How does a small protein grip a surface where oily side chains lie next to charged ones? This site on a PIN domain nuclease from Cyanobacteriota is mostly helical, with isoleucines set among glutamate, lysine and arginine residues. A partner has to cover nonpolar surface without leaving polar groups cut off from water and unpaired. The candidate here is a 63-residue minibinder that faces the site with two helices and the loop between them.

Target sequence: MALTQALILLDTNVVLYWLGGRLAKPLPSGQYFVSVITEIELLSYPNLSSDEDTQIRDFLSKITVVGIESSIKELAIALRKQYRLRLPDAIIAAIAQSLNATLFTNDVRLANLVGVNAQSVQIL

Starting binder sequence: SNLEGLSPAAKIATTRLYLEQAEILLDLYEEHGGEPREPEDAHFMRTFRGMIRENRRLLRELQ

Modelled complex:
């Protein structure tokens, strides 16, 4: 029997908690993903210092950023309509379903979606 | 930078990819954004428009 890595998708807030040293426990071993929307949120944050920009780019270089293609776009539209989600949430949920990844989020609305496997994180 | 050290063809391909992603995201927000729009939606749309403008400029320079 071959061992398989956990597939882990982080929402933007969990990434911010991680980079800020605010996670109470280390995240589990696995293959890490973020949505392209998270990449844009992090890099477009107002008034980023040079050091913060470097920290974010270093983090992103070590994980997989998931772009939006037609299948993910269509799924995001469907999830938004079904659950009345905001677009960033619908995109992240669509990626989680498409990858069959565990979504790490403290957003209760995302955690309660049918077809999304979610885990919360403990914050310091 | 994202383009540093890339071949000319790779620079073009990377720039096209970012342009395509920004265009898809802007279209999605324009057609399926909530009403009334949230303040963060306006920020995202401005960001996507800036990305489109910059990456189109870069493609003109690279080609």
């Amino acid at each position: 029997m071959a061992l398989t890595q956990a597939l882990i998708l982080l929402d933007t807030n969990v990434v911010l908690y991680w980079l800020g040293g605010r996670l109470a426990k280390p995240l589990p071993s696995g293959q890490y993903f973020v949505s392209v929307i998270t990449e844009i949120e992090l890099l477009s944050y107002p008034n980023l210092s040079s050091d913060e920009d470097t920290q974010i780019r270093d983090f992103l270089s070590k994980i997989t950023v998931v772009g939006i293609e037609s299948s993910i776009k269509e799924l995001a539209i469907a999830l938004r309509k079904q659950y009345r989600l905001r677009l960033p949430d619908a995109i992240i949920a669509a990626i989680a379903q498409s990858l069959n990844a565990t979504l790490f989020t403290n957003d209760v609305r995302l955690a309660n979606l049918v077809g999304v496997n979610a885990q919360s994180v403990q914050i310091l | 930078s994202n383009l540093e050290g890339l071949s000319p063809a790779a620079k073009i391909a990377t720039t096209r990819l970012y342009l395509e992603q920004a265009e898809i995201l802007l279209d999605l927000y324009e057609e399926h954004g909530g009403e009334p729009r949230e303040p963060e939606d306006a920020h995202f749309m401005r960001t996507f428009r800036g990305m489109i403008r910059e990456n189109r400029r870069l493609l003109r320079e690279l080609q």

All structures and binding effects described here are computed predictions, and none is measured. Each variant is made from and compared with the baseline, meaning the best design so far. Mutations are always in the binder.

Q: Does Q21M sacrifice binding strength?

A: Yes, predicted strength is sacrificed. In the binder's first helix, Q21 rests against target G67 and hydrogen bonds to the backbone of target I68. Methionine has similar reach but no amide to make that bond, which may account for the loss. The variant cannot be placed on the target with confidence, so its contacts are unknown. The starting design remains the baseline.

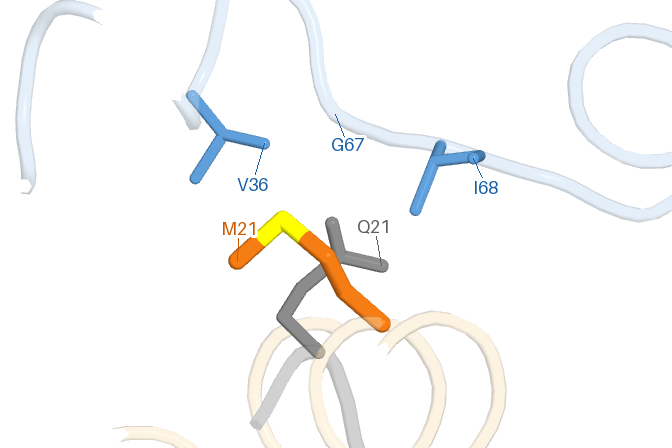
Q21M beside target V36, G67 and I68, with the old side chain in gray, the new one in orange and target residues in blue. The close-ups each come from a single predicted structure, whose polar contacts are dashed; the discussion ignores those that don't recur across predictions.

Q: Consider F44M. Does it raise, lower, or preserve binding to the target?

A: It raises predicted binding by a wide margin. F44, in the binder's second helix, lies against target I37, E41 and P88. Methionine keeps I37 and E41 but trades P88 for I40. A flexible nonpolar chain may settle against these isoleucines more easily than a rigid ring does. F44M joins the baseline.

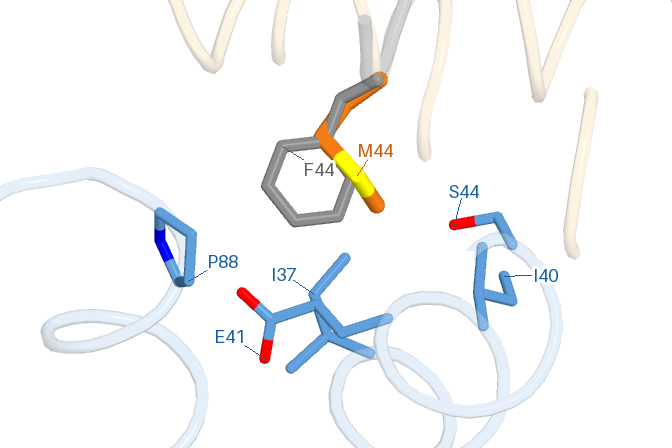
F44M with target I37, I40, E41, S44 and P88.

Q: Do H43R and F48L together reduce the binder's affinity for the target?

A: No, modelled affinity seems steady. Both sit in the second helix. H43 touches and hydrogen bonds to target S44, and arginine bonds to that residue's backbone. F48 covers target I37 and I40, whereas the smaller leucine only grazes I40. Binder L28 also loses contact with target L87 and I91. The contacts do not explain why this thinner packing costs so little. Neither mutation is kept.

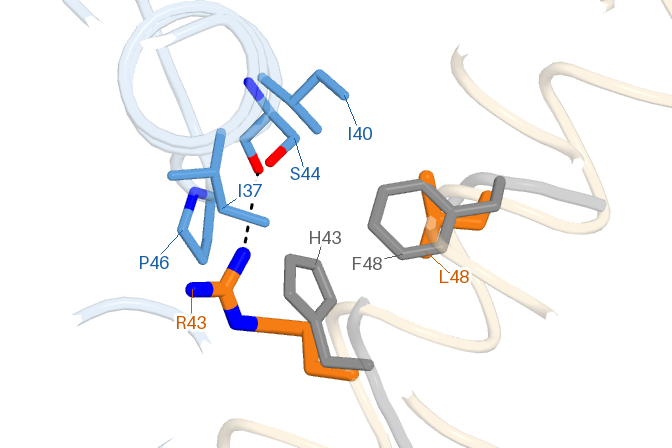
H43R and F48L with target I37, I40, S44 and P46.

Q: What does the pair E31N and E38D do to binding?

A: It strengthens predicted binding. Binder position 31 has no lasting target contact before or after. In the loop, E38 only brushes target R86, but the shorter aspartate forms a salt bridge with it, and binder D41 gains one too. Better charge pairing around that arginine is a plausible cause, although neither mutation is tested alone. Both enter the baseline.

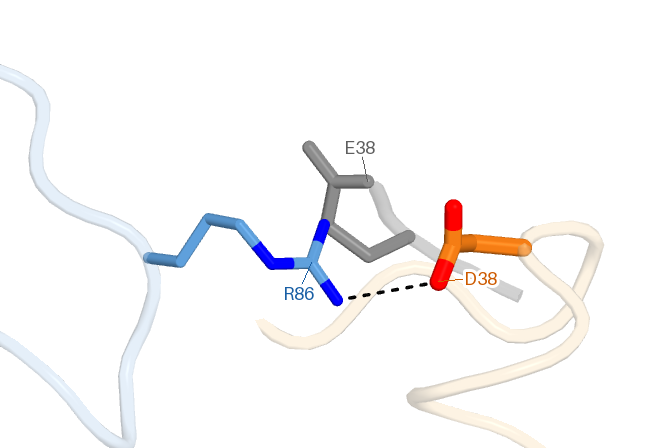
E38D beside target R86.

Q: I only have budget for variants that improve binding. Does F48L alone qualify?

A: It doesn't; predicted binding is flat. The phenylalanine's packing against target I37 and I40 again gives way to a glancing contact with I40. This position appears to tolerate a smaller side chain that is still nonpolar. The baseline keeps F48.

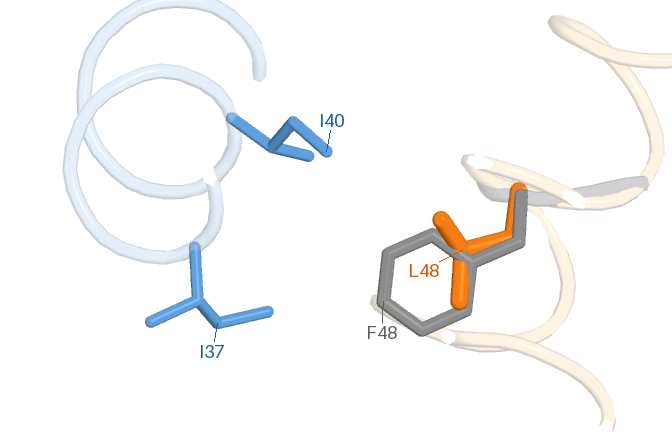
F48L beside target I37 and I40.

Q: What's the effect of E35D on binding to the target?

A: Neutral, by prediction. This binder loop residue makes no persistent contact with the target as either glutamate or aspartate. Shortening it while keeping its charge probably changes little at the interface, and the baseline stays as it is.

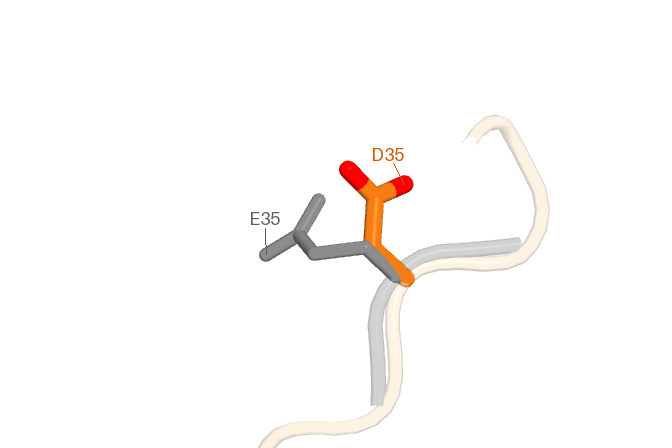
E35D, with no target residue near enough to be drawn.

Q: Does M51Q sacrifice binding strength?

A: Yes, a great deal of predicted strength is lost. M51, in the second helix, presses against target I40, which glutamine hardly reaches. Along the same helix, H43 loses its hydrogen bond to the backbone of target S44, T47 parts from S44, and F48 parts from target I37. Binder I24 does gain contact with target E69. A polar amide is probably a poor cover for isoleucine, and the change seems to loosen its neighbours as well. M51 stays.

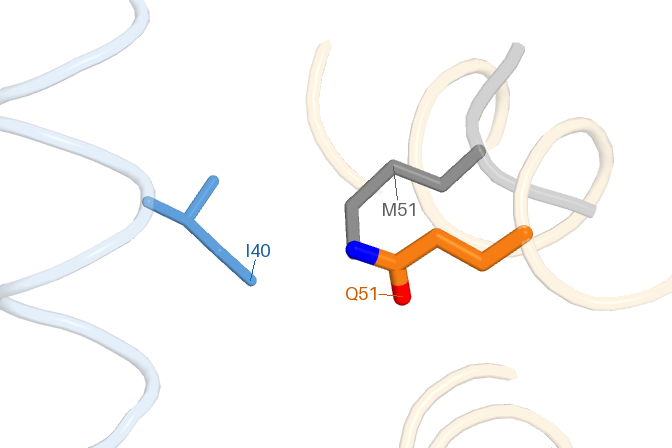
M51Q beside target I40.

Q: Consider Q21F with D41T. Does the pair raise, lower, or preserve binding?

A: It lowers predicted binding sharply. Phenylalanine at binder position 21 touches target V36, G67 and I68, but cannot make glutamine's hydrogen bond to the I68 backbone. In the second helix, threonine gives up D41's salt bridge with target R86 and finds no stable partner. Binder L28 regains target L87. The added nonpolar contact apparently fails to repay the lost polar bonds, though the cost cannot be divided between the mutations. Both are dropped.

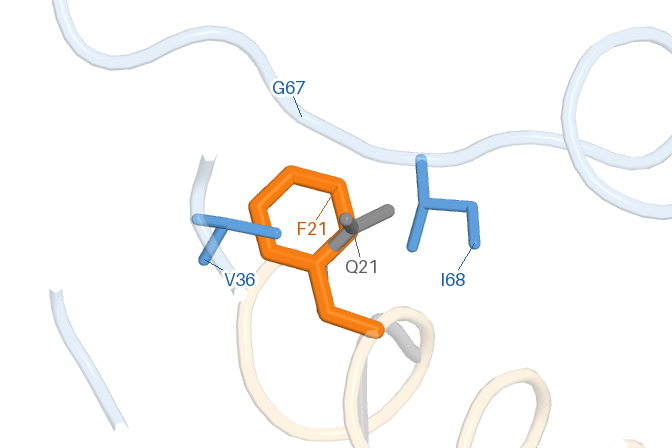
Q21F with target V36, G67 and I68.

Q: Do L25F and D38P reduce the binder's affinity for the target?

A: Yes, computed affinity seems to fall steeply. In the baseline, L25 of the first helix nestles against target I37 and I68, while loop residue D38 pairs with target R86. The variant has no reliable modelled placement, so any explanation is tentative. A ring might crowd the isoleucines, and proline both removes a charge and restricts the loop's backbone. The baseline is unchanged.

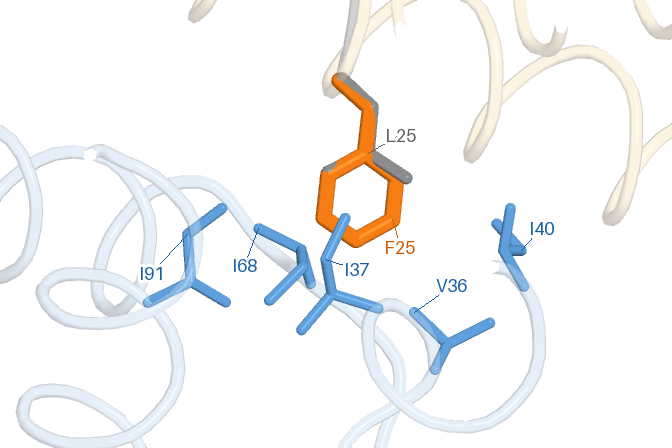
L25F with target V36, I37, I40, I68 and I91.

Q: What do N2F and G33A do to binding?

A: They weaken it in the prediction. Near the binder's amino terminus, N2 skims target R57, while phenylalanine holds no steady contact. In the loop, alanine preserves G33's backbone hydrogen bond to target R80. The clearer losses lie elsewhere: binder D41 no longer pairs with target R86, and binder M44 leaves target I40. Replacing a flexible glycine could shift the loop and the helix after it, but the contacts do not show which mutation is responsible. Neither is kept.

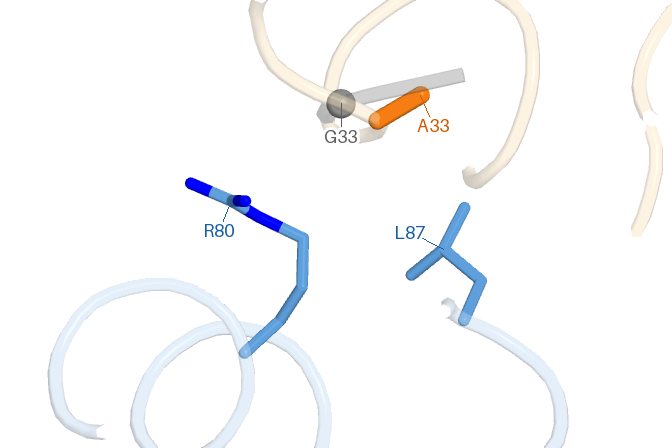
G33A beside target R80 and L87.

Q: On a budget that covers only improvements in binding, does D27E with L28F qualify?

A: It doesn't; predicted binding goes far down. Both lie in the first helix. Glutamate retains D27's salt bridge with target K73. L28 contacts target K73, I77 and I91, and phenylalanine keeps the isoleucines while exchanging K73 for A76 and L87. Meanwhile, binder D41 loses its bridge to target R86. The larger side chains may alter how the binder sits, but these contacts alone do not explain so large a drop. D27 and L28 remain.

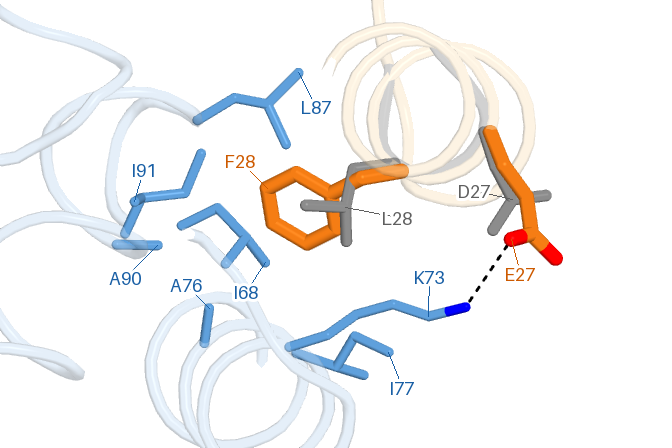
L28F and D27E with target I68, K73, A76, I77, L87, A90 and I91.

Q: What's the effect of D38E plus M51Q on binding?

A: Negative, and the predicted loss is large. Glutamate at binder position 38 still forms a salt bridge with target R86 and also lies against it, but binder D41 loses its own bridge. Glutamine at 51 lets go of target I40. Binder Q21 loses contact with target G67, H43 loses its bond to the target S44 backbone, and I24 picks up target E69. Since M51Q alone is very damaging in the model, it could account for this result, leaving the share of D38E uncertain. The baseline holds.

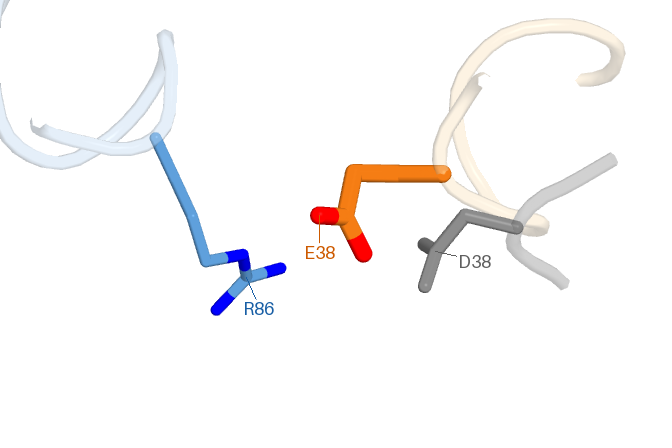
D38E beside target R86.

Q: Does F48Y sacrifice binding strength?

A: Yes, predicted strength suffers badly. Tyrosine makes only faint contact with target I37 and I40, where phenylalanine sits firmly. Binder H43 also loses its packing and hydrogen bonds with target S44, while N2 settles against target R57. Reduced contact at position 48 is unlikely to be the whole reason, because leucine also loses contact and is tolerated. More likely, the added hydroxyl is too polar or too bulky here and disturbs the second helix. F48 is retained.

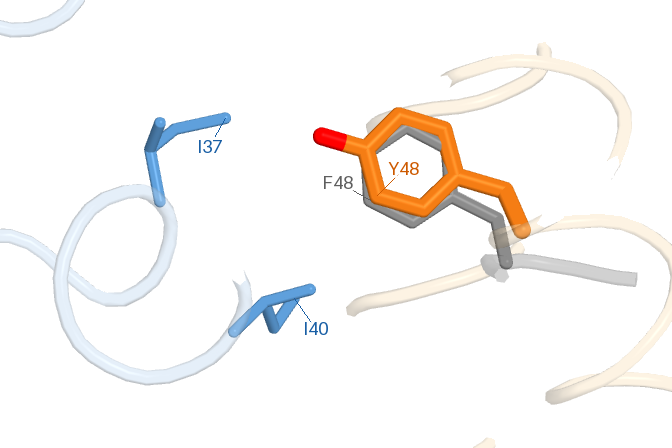
F48Y beside target I37 and I40.

Q: Consider L17W. Does it raise, lower, or preserve binding to the target?

A: It raises predicted binding. L17, in the first helix, has no consistent target contact, but tryptophan reaches target V36 and G67. Binder Q21 gains contact with V36 too. Glycine has no side chain to obstruct a broad ring, so the indole probably covers surface that leucine leaves open. L17W is carried into the baseline.

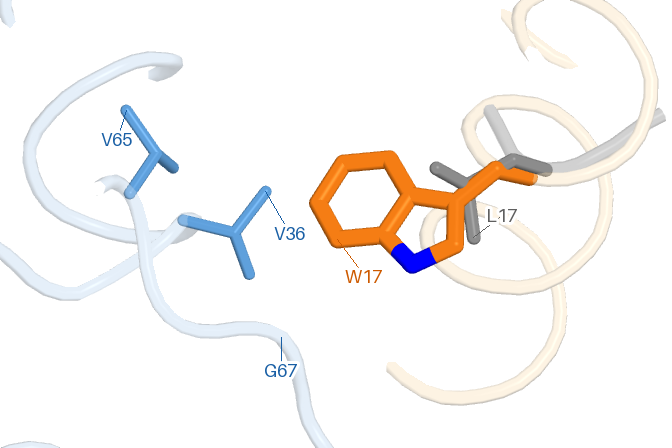
L17W with target V36, V65 and G67.

Q: Do W17F and I24T reduce the binder's affinity for the target?

A: No, computed affinity seems to hold. Phenylalanine at binder position 17 keeps target G67 but loses V36. Further along the first helix, threonine at 24 keeps target I68 but loses K73. A smaller ring and a small branched residue may preserve enough of the packing, though their separate effects are unknown. The baseline keeps W17 and I24.

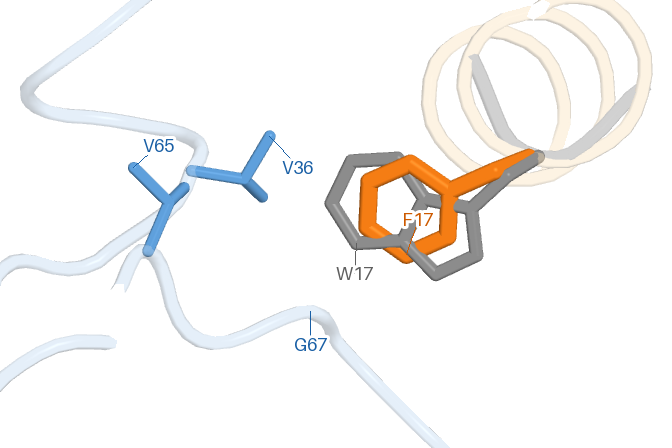
W17F with target V36, V65 and G67.

Q: What do T14Q and I24V do to binding?

A: Nothing notable; predicted binding holds steady. Position 14 in the binder's first helix has no regular target contact with either side chain. Valine at 24, like threonine, stays on target I68 and gives up K73, which again suggests that this lysine contact adds little. Neither mutation is adopted.

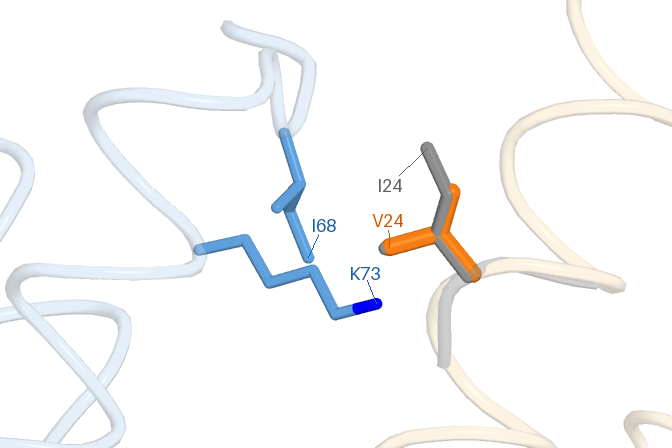
I24V beside target I68 and K73.

Q: I can only pay for variants that improve binding. Does H43R alone qualify?

A: It doesn't; expected binding is level. Like histidine, arginine at binder position 43 hydrogen bonds to both the side chain and backbone of target S44. Its packing moves from S44 to target P46, and binder M44 loses contact with target I40. The preserved hydrogen bonds may be why the exchange matters little. H43 stays.

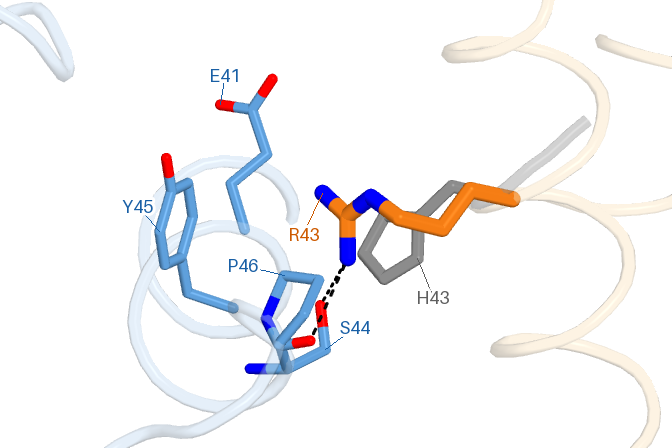
H43R with target E41, S44, Y45 and P46.

Q: Which design comes out best overall?

A: The one carrying L17W, E31N, E38D and F44M. It is predicted to bind far better than the start, and its interface is modelled with confidence.

Final binder sequence: SNLEGLSPAAKIATTRWYLEQAEILLDLYENHGGEPRDPEDAHMMRTFRGMIRENRRLLRELQ

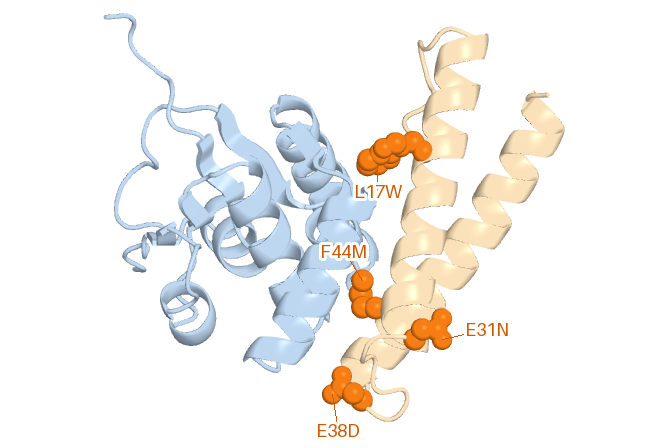
The whole final complex, with the target in pale blue, the binder in pale orange and side chains that differ from the start as orange spheres.

Q: What does this target want from a binder?

A: The predictions favor well-fitted nonpolar side chains over the target's isoleucines, with polar partners around them. On the binder's first helix, that means an aromatic residue at 17 against target G67, with tryptophan also reaching V36, and glutamine at 21 to bond with the target I68 backbone. Binder L25 covers target I37 and I68, L28 covers I77 and I91, and Y29 covers L87 and P88. Binder Y18 hydrogen bonds to target E39, and binder D27 pairs with target K73.

On the second helix, the predictions favor flexible methionine at 44, phenylalanine or leucine at 48, and methionine at 51, all near target I40. Histidine or arginine at 43 supplies hydrogen bonds to target S44. The backbone of binder G33 meets target R80, and acidic residues at binder positions 38, 40 and 41 appear to suit target R86, although only E40 shows a steady salt bridge in the final model.

Binder position 24 appears to accept smaller branched residues. The predictions argue against glutamine at 51, tyrosine at 48 and nonpolar replacements for Q21. Phenylalanine at 25 or 28, proline at 38, threonine at 41 and alanine at 33 also warrant caution, though each appears only alongside another mutation. Added bulk helps predicted binding at 17, where the original side chain falls short of the target, but shows no benefit where it is tried at positions already packed.